The starting design is an antibody Fv modelled against an HNH domain-containing protein from Bacillaceae.

Target: MAAIPKPNHKRRVPKRVNRGKFNKETREKVNDRDRGLCQQCGQVGTEVHHVMFKSRGGRGVFTNALTLCNGCHIQVHKDNELADYWIDVYTDRYGPNFYKDEWDLR

Starting design: VH: EVQLLESGGGLVQPGGSLRLSCAASGLNSKYENSTWVRQAPGKGLEWVSGINGFGGSTYYADSVKGRFTISRDNSKNTLYLQMNSLRAEDTAVYYCAKSYQPWGPLRYWGQGTLVTVSS VL: DIQMTQSPSSLSASVGDRVTITCRSSQGISSFLAWYQQKPEKAPQSLIYAADSLESGVPSRFSGSGSGTDFTLTISNLQPEDFATYYCQQNYSYPFTFGGGTKVEIK

This is the structural model for those sequences.
Amino acid sequence: MAAIPKPNHKRRVPKRVNRGKFNKETREKVNDRDRGLCQQCGQVGTEVHHVMFKSRGGRGVFTNALTLCNGCHIQVHKDNELADYWIDVYTDRYGPNFYKDEWDLR
Amino acid sequence: EVQLLESGGGLVQPGGSLRLSCAASGLNSKYENSTWVRQAPGKGLEWVSGINGFGGSTYYADSVKGRFTISRDNSKNTLYLQMNSLRAEDTAVYYCAKSYQPWGPLRYWGQGTLVTVSS
Amino acid sequence: DIQMTQSPSSLSASVGDRVTITCRSSQGISSFLAWYQQKPEKAPQSLIYAADSLESGVPSRFSGSGSGTDFTLTISNLQPEDFATYYCQQNYSYPFTFGGGTKVEIK
């Protein structure tokens, strides 16, 4: 018989935290900081870009967020030089740990 | 490190022309937004002209519109200001500056180049 | 064009003082305001963007506040290196005009 965990009287699903996701509060702060505009071209912003990509450990923190339009967002994903440019900008602005959250920094 | 160096200033008579250059090095790239700001002797800062990194849109203060032309050469990482029909009130130190966003703030500044327009 | 009015035009203060500089725009500019410091014979340096956000490396004794038309730069615990002229700039609409400047002199 396989070991099956017994049900708990308290059957709440634990709150899940997606450390890479920008929550609503963060998106609102980023929108205010960025004027709701694409930071590359000045058109209306439609995307919140992870400056350090999620696949590279980029967290859903305010200091890793960049408002872009769709065209500029596509461009930064295709062009490593441009992606590295924004990493350099954010490193200069926020320091080398700009993409990390409090759990990374303990 | 980012460094900006202006050149091309000097003494010129009214009605004359000068071309200012701003050579960029370090963290600078073709994606940054560039601005000329001037400061007359003993006076405050005046925004003169800007060129966006993406799209290359240009903007001018009314006081220079039609006389000054901002441009850049990304292969040389160099910003230019062509100044024609110069007037005495154009006498100033001219700074180049760069920003991450099209509209600022101006995070990097050069040390300036003096333009004197005098008879 | 948006007019930016700074006050005072100059002030004198002692090391350790708190000083306040105000900047008022002729129309609403939301939080699209920057503050710069310029020392004699030097280029300006960015201090604050978006009205209240410190640039990297700027000491925490500098702070900015305000939105709309009325903005304030505060320097707490004034230090000798803070002797300079301070400028505000709106970056809401072209041309991105500057205030007239505030000269801070250390007694």
């Amino acid at each position: 018989m396989a070991a099956i965990p017994k049900p708990n009287h308290k059957r709440r699903v634990p709150k899940r935290v997606n450390r890479g996701k920008f929550n609503k509060e963060t998106r609102e702060k980023v929108n205010d900081r960025d004027r709701g505009l694409c930071q590359q071209c000045g058109q209306v912003g439609t995307e919140v870009h992870h400056v350090m990509f999620k696949s590279r450990g980029g967290r859903g923190v305010f200091t890793n967020a960049l408002t872009l339009c769709n065209g500029c967002h596509i461009q930064v994903h295709k062009d490593n030089e441009l992606a590295d440019y924004w990493i350099d900008v954010y490193t200069d602005r926020y320091g080398p740990n700009f993409y990390k959250d409090e759990w990374d920094l303990r | 490190e980012v460094q900006l160096l202006e050149s091309g200033g000097g003494l010129v008579q009214p009605g004359g022309s000068l071309r200012l250059s701003c050579a960029a090095s370090g963290l600078n790239s073709k994606y940054e937004n560039s601005t000329w700001v001037r400061q007359a002797p003993g006076k405050g800062l005046e925004w003169v002209s800007g060129i966006n990194g993406f799209g290359g849109s240009t903007y001018y203060a009314d006081s220079v519109k039609g006389r000054f032309t901002i441009s850049r050469d990304n292969s040389k990482n160099t910003l230019y200001l062509q100044m024609n029909s110069l007037r005495a009130e154009d006498t100033a130190v001219y700074y180049c500056a760069k920003s991450y966003q099209p509209w600022g703030p101006l995070r990097y500044w050069g040390q300036g180049t003096l333009v004197t327009v005098s008879s | 064009d948006i007019q930016m009015t700074q006050s005072p035009s100059s002030l004198s203060a002692s090391v350790g003082d708190r000083v306040t500089i105000t900047c008022r725009s002729s129309q609403g500019i939301s939080s699209f305001l920057a503050w710069y410091q310029q020392k004699p014979e030097k280029a300006p340096q960015s201090l604050i963007y978006a009205a209240d956000s410190l640039e990297s490396g700027v000491p925490s004794r500098f702070s900015g506040s305000g939105s709309g038309t009325d903005f304030t730069l505060t320097i707490s615990n004034l230090q000798p290196e803070d002797f300079a002229t301070y400028y505000c700039q709106q970056n809401y609409s072209y041309p991105f005009t500057f205030g007239g400047g505030t000269k801070v002199e250390i007694k």

Numbering runs sequentially along each chain. In VH, S29, Y31 and E32 of CDR-H1 gather around target Y85, while F54 of CDR-H2 covers target Q40, C41 and L82. CDR-H3 spans the target's R35–G42 loop and its helical residues V89 and D92, and VL meets target R35. Structures and outcomes here are all computed, so a prediction rather than an assay decides each comparison. Each trial is judged against the reference, the best design so far.

Think of the first trial, VH L27→I, as a neutral substitution for predicted binding. Neither isomer makes steady contact with the target from this CDR-H1 position. A hydrogen bond appears between VH E32 and target Y85, without evident benefit.

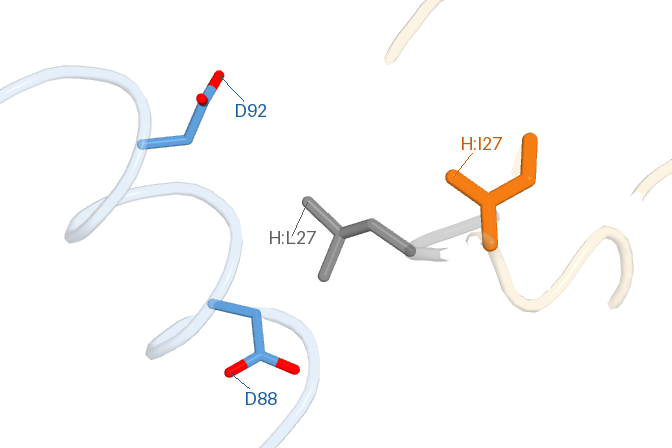
VH L27→I with target D88 and D92, showing the old side chain in gray, the new one in orange and the target in blue. In every panel, a dashed line is a polar contact in that particular model; the discussion ignores those that don't recur across predictions.

For VH Q101→E, in CDR-H3, predicted binding moves neither up nor down. Glutamine packs against and hydrogen-bonds to target Q39, whereas glutamate forms a salt bridge with target R93, and VH P102 now lies against Q39. The exchange seems roughly even.

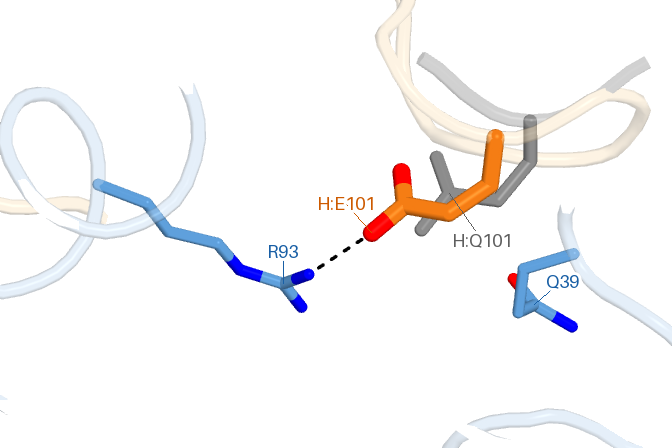
VH Q101→E with target Q39 and R93.

The binding outlook for VH Y100→D is likely negative in the model. This CDR-H3 tyrosine rests on target V89 and hydrogen-bonds to target D92; with aspartate, the complex cannot be placed reliably. Losing the ring and bringing a negative charge toward D92 could both contribute.

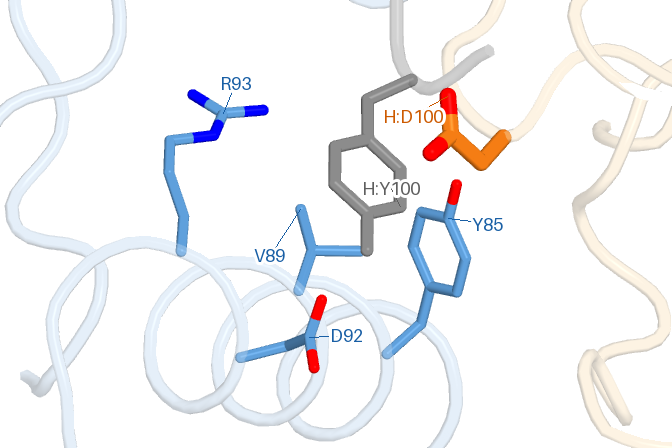
VH Y100→D with target Y85, V89, D92 and R93.

Think of VH F54→N as a predicted downgrade. Phenylalanine covers target Q40, C41 and L82, and the asparagine variant has no dependable pose. A small polar amide probably cannot replace that broad nonpolar surface.

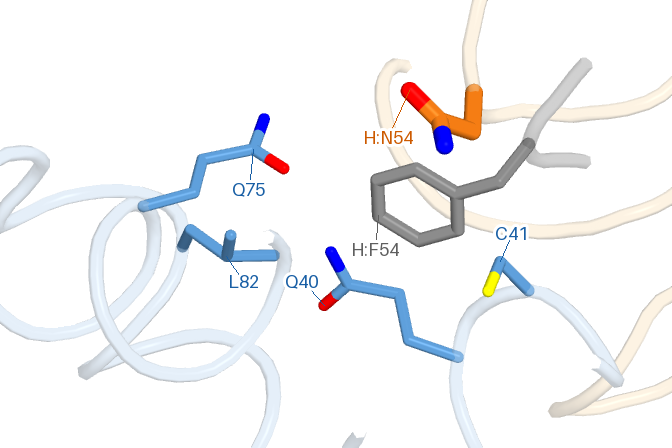
VH F54→N with target Q40, C41, Q75 and L82.

With VH Y31→W, computed binding stays about level. Tryptophan keeps the packing against target L82 and Y85 and adds E81, but gives up the hydrogen bond to D79. Either aromatic ring appears to suit this helical surface.

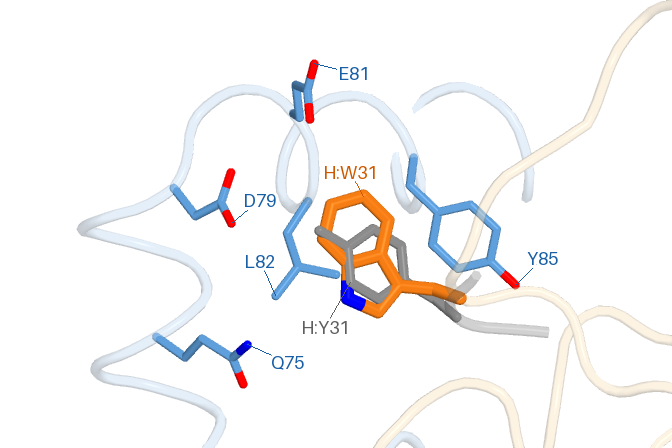
VH Y31→W with target Q75, D79, E81, L82 and Y85.

The predicted outlook for VH E32→M is positive, and this design becomes the reference. Both side chains lie against target Y85, but methionine does so without a charge, plausibly a better match for an aromatic face. Nearby, VH Y31 gains a hydrogen bond to target E81, and VH P102 settles against target Q39.

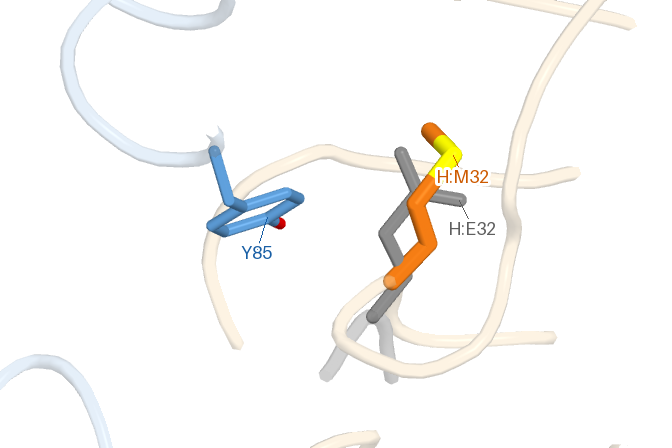
VH E32→M with target Y85.

Think of VH R107→N as neutral for modelled binding. The CDR-H3 arginine forms a salt bridge with target D92, while asparagine holds no lasting contact. The bridge appears dispensable, although new packing of VH W103 against target R35 may offset its loss.

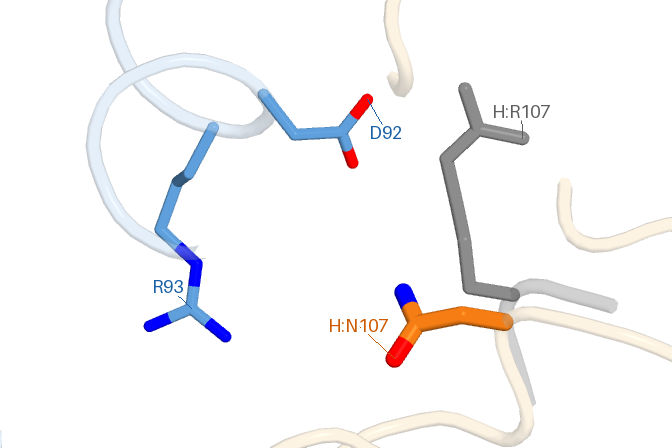
VH R107→N with target D92 and R93.

VH F54→Y sends predicted binding in no clear direction. In the current reference, phenylalanine touches target Q40, C41, C72 and Q75. Tyrosine packs against Q40, Q75 and L82 and hydrogen-bonds to Q75, while VH Y31 loses its bond to target E81. Set beside the asparagine result, this suggests that the ring is what matters.

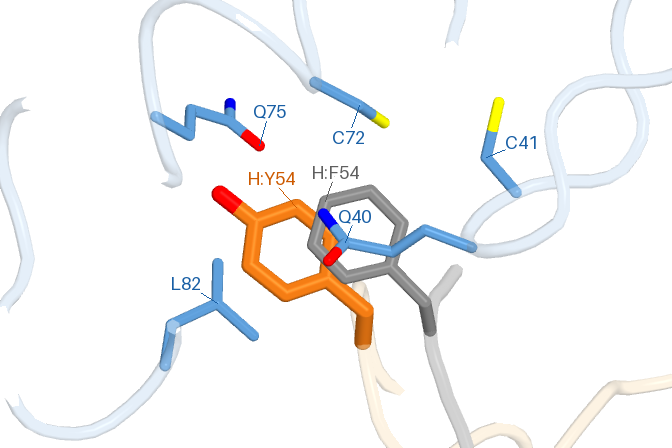
VH F54→Y with target Q40, C41, C72, Q75 and L82.

For VL Y49→E, a framework substitution, the computed outlook is neutral. Packing against target R93 gives way to a salt bridge with it. VH Y100 also loses a backbone hydrogen bond to target Y85, and the complementary charge brings no net gain.

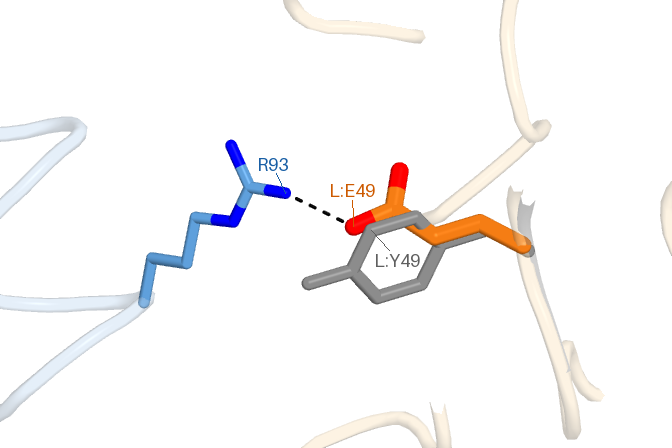
VL Y49→E with target R93, the old binder laid onto the new pose.

Think of VL Y49→R as a large predicted upgrade, which makes it the new reference. Arginine packs against target R93 as tyrosine did, and also hydrogen-bonds to its backbone. VL S56 gains a hydrogen bond to target D92. These bonds apparently outweigh the like charges now close together: the arginines themselves, and VL E55 beside target D92.

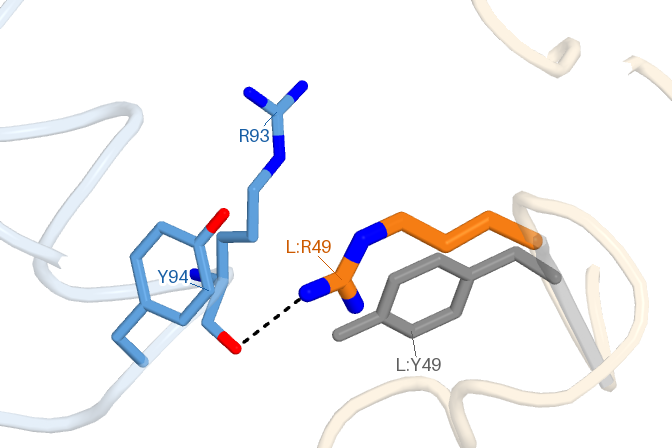
VL Y49→R with target R93 and Y94.

With VH G104→D, predicted binding goes down. This CDR-H3 glycine has no steady target contact, and aspartate adds a salt bridge to target R93. However, VH Q101 loses its hydrogen bond to R93, VH W103 leaves target L37, and VH F54 shifts from target C41 toward Y85 and W86. The new side chain seems to disturb the surrounding fit.

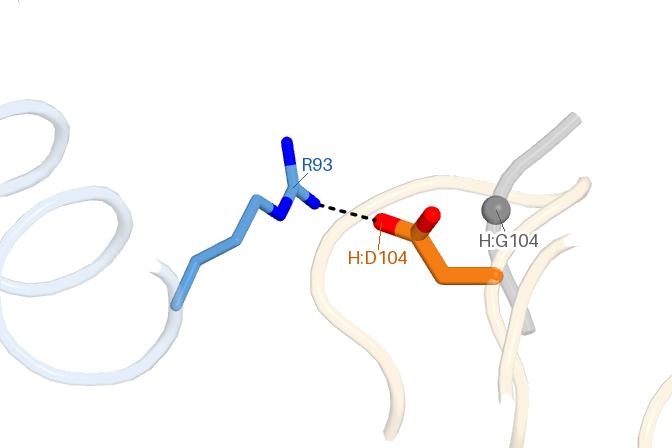
VH G104→D with target R93.

The modelled outlook for VL R49→M is strongly negative. Methionine still lies against target R93 and removes the charge repulsion, but it cannot make the hydrogen bond to the backbone. VH Y100 and Q101 also lose their bonds to target D92 and R93, respectively. Packing alone appears insufficient here.

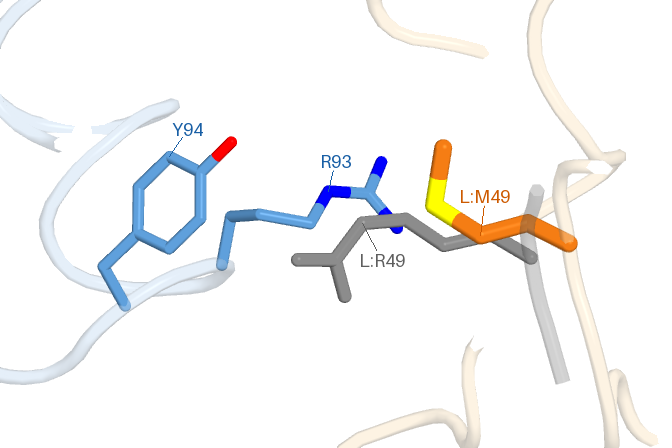
VL R49→M with target R93 and Y94.

Think of VH W103→Y as an upgrade to predicted binding, carried forward as the reference. In CDR-H3, tryptophan touches target L37 and G42, while tyrosine keeps only L37. The smaller ring may fit this loop more easily, but the contacts do not explain the gain.

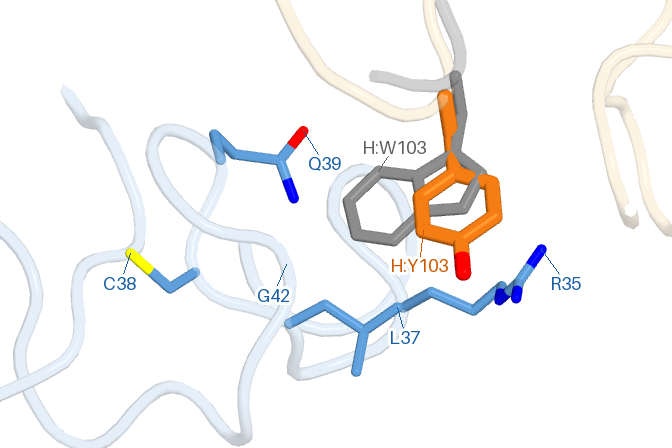
VH W103→Y with target R35, L37, C38, Q39 and G42.

VH G104→D, now beside VH Y103, sends computed binding sharply downward. Aspartate again bridges to target R93 where glycine made no lasting contact. This time VL R49 loses its bond to the R93 backbone, VH P102 leaves target Q40, and VH F54 leaves target C41. The salt bridge seems to displace more valuable interactions.

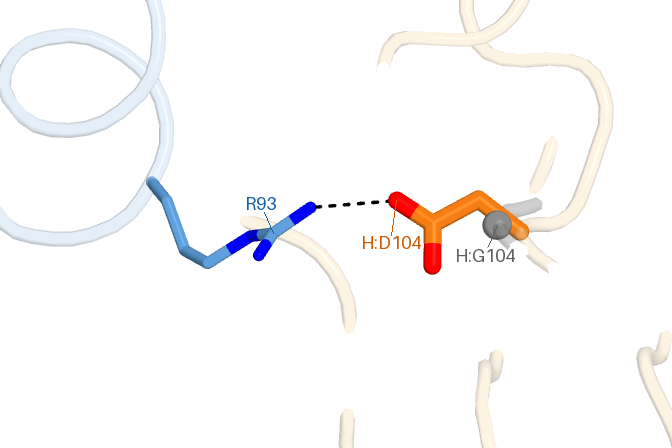
VH G104→D with target R93.

For VL R49→S, the predicted outlook is strongly negative. Serine, probably too short, loses both the packing and the backbone hydrogen bond at target R93. VH Q101 also loses its bonds to target Q39 and R93, and new contacts along the target's R35–G42 loop do not compensate.

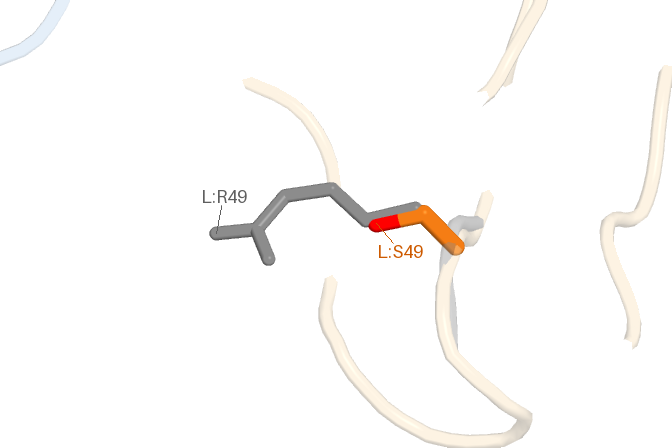
VL R49→S, the old binder laid onto the new pose, with no target residue close enough to be drawn.

Think of VH P102→F as a downgrade to modelled binding. Like the CDR-H3 proline, phenylalanine lies against target Q40, C41 and G42, and its backbone adds a hydrogen bond to that of Q39. Yet VH F54 loses target C41. Proline's compactness or rigidity may matter more than the added contacts.

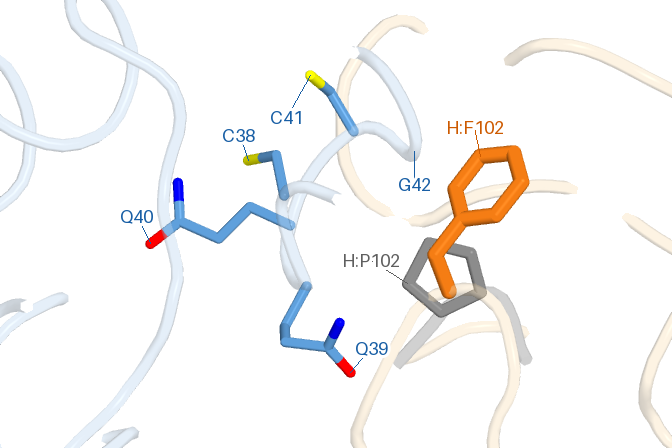
VH P102→F with target C38, Q39, Q40, C41 and G42.

The best design overall combines VH E32→M/W103→Y with VL Y49→R. It has a confidently modelled interface and is predicted to bind far better than the start.

Final design: VH: EVQLLESGGGLVQPGGSLRLSCAASGLNSKYMNSTWVRQAPGKGLEWVSGINGFGGSTYYADSVKGRFTISRDNSKNTLYLQMNSLRAEDTAVYYCAKSYQPYGPLRYWGQGTLVTVSS VL: DIQMTQSPSSLSASVGDRVTITCRSSQGISSFLAWYQQKPEKAPQSLIRAADSLESGVPSRFSGSGSGTDFTLTISNLQPEDFATYYCQQNYSYPFTFGGGTKVEIK

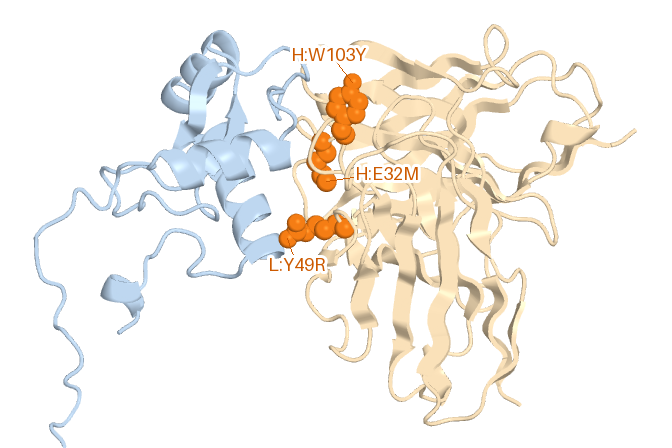
The whole final complex, with the target in pale blue, the binder in pale orange and the side chains that differ from the start as orange spheres.

Against this target, the predictions favor nonpolar cover for the helical surface around L82, Y85 and V89: an aromatic ring at VH 31, methionine over glutamate at VH 32, and tyrosine at VH 100, which also hydrogen-bonds to target D92. Along the target's R35–G42 loop, they favor phenylalanine or tyrosine at VH 54, proline at VH 102 and tyrosine over tryptophan at VH 103. At target R93, they favor arginine at VL 49, apparently because it can both pack and hydrogen-bond to the backbone.

The predictions argue against asparagine at VH 54, aspartate at VH 100, phenylalanine at VH 102, and methionine or serine at VL 49. They also discourage choosing residues by charge alone: every acid that forms a salt bridge with target R93 is neutral or harmful to computed binding, and VH 104 fares better as glycine.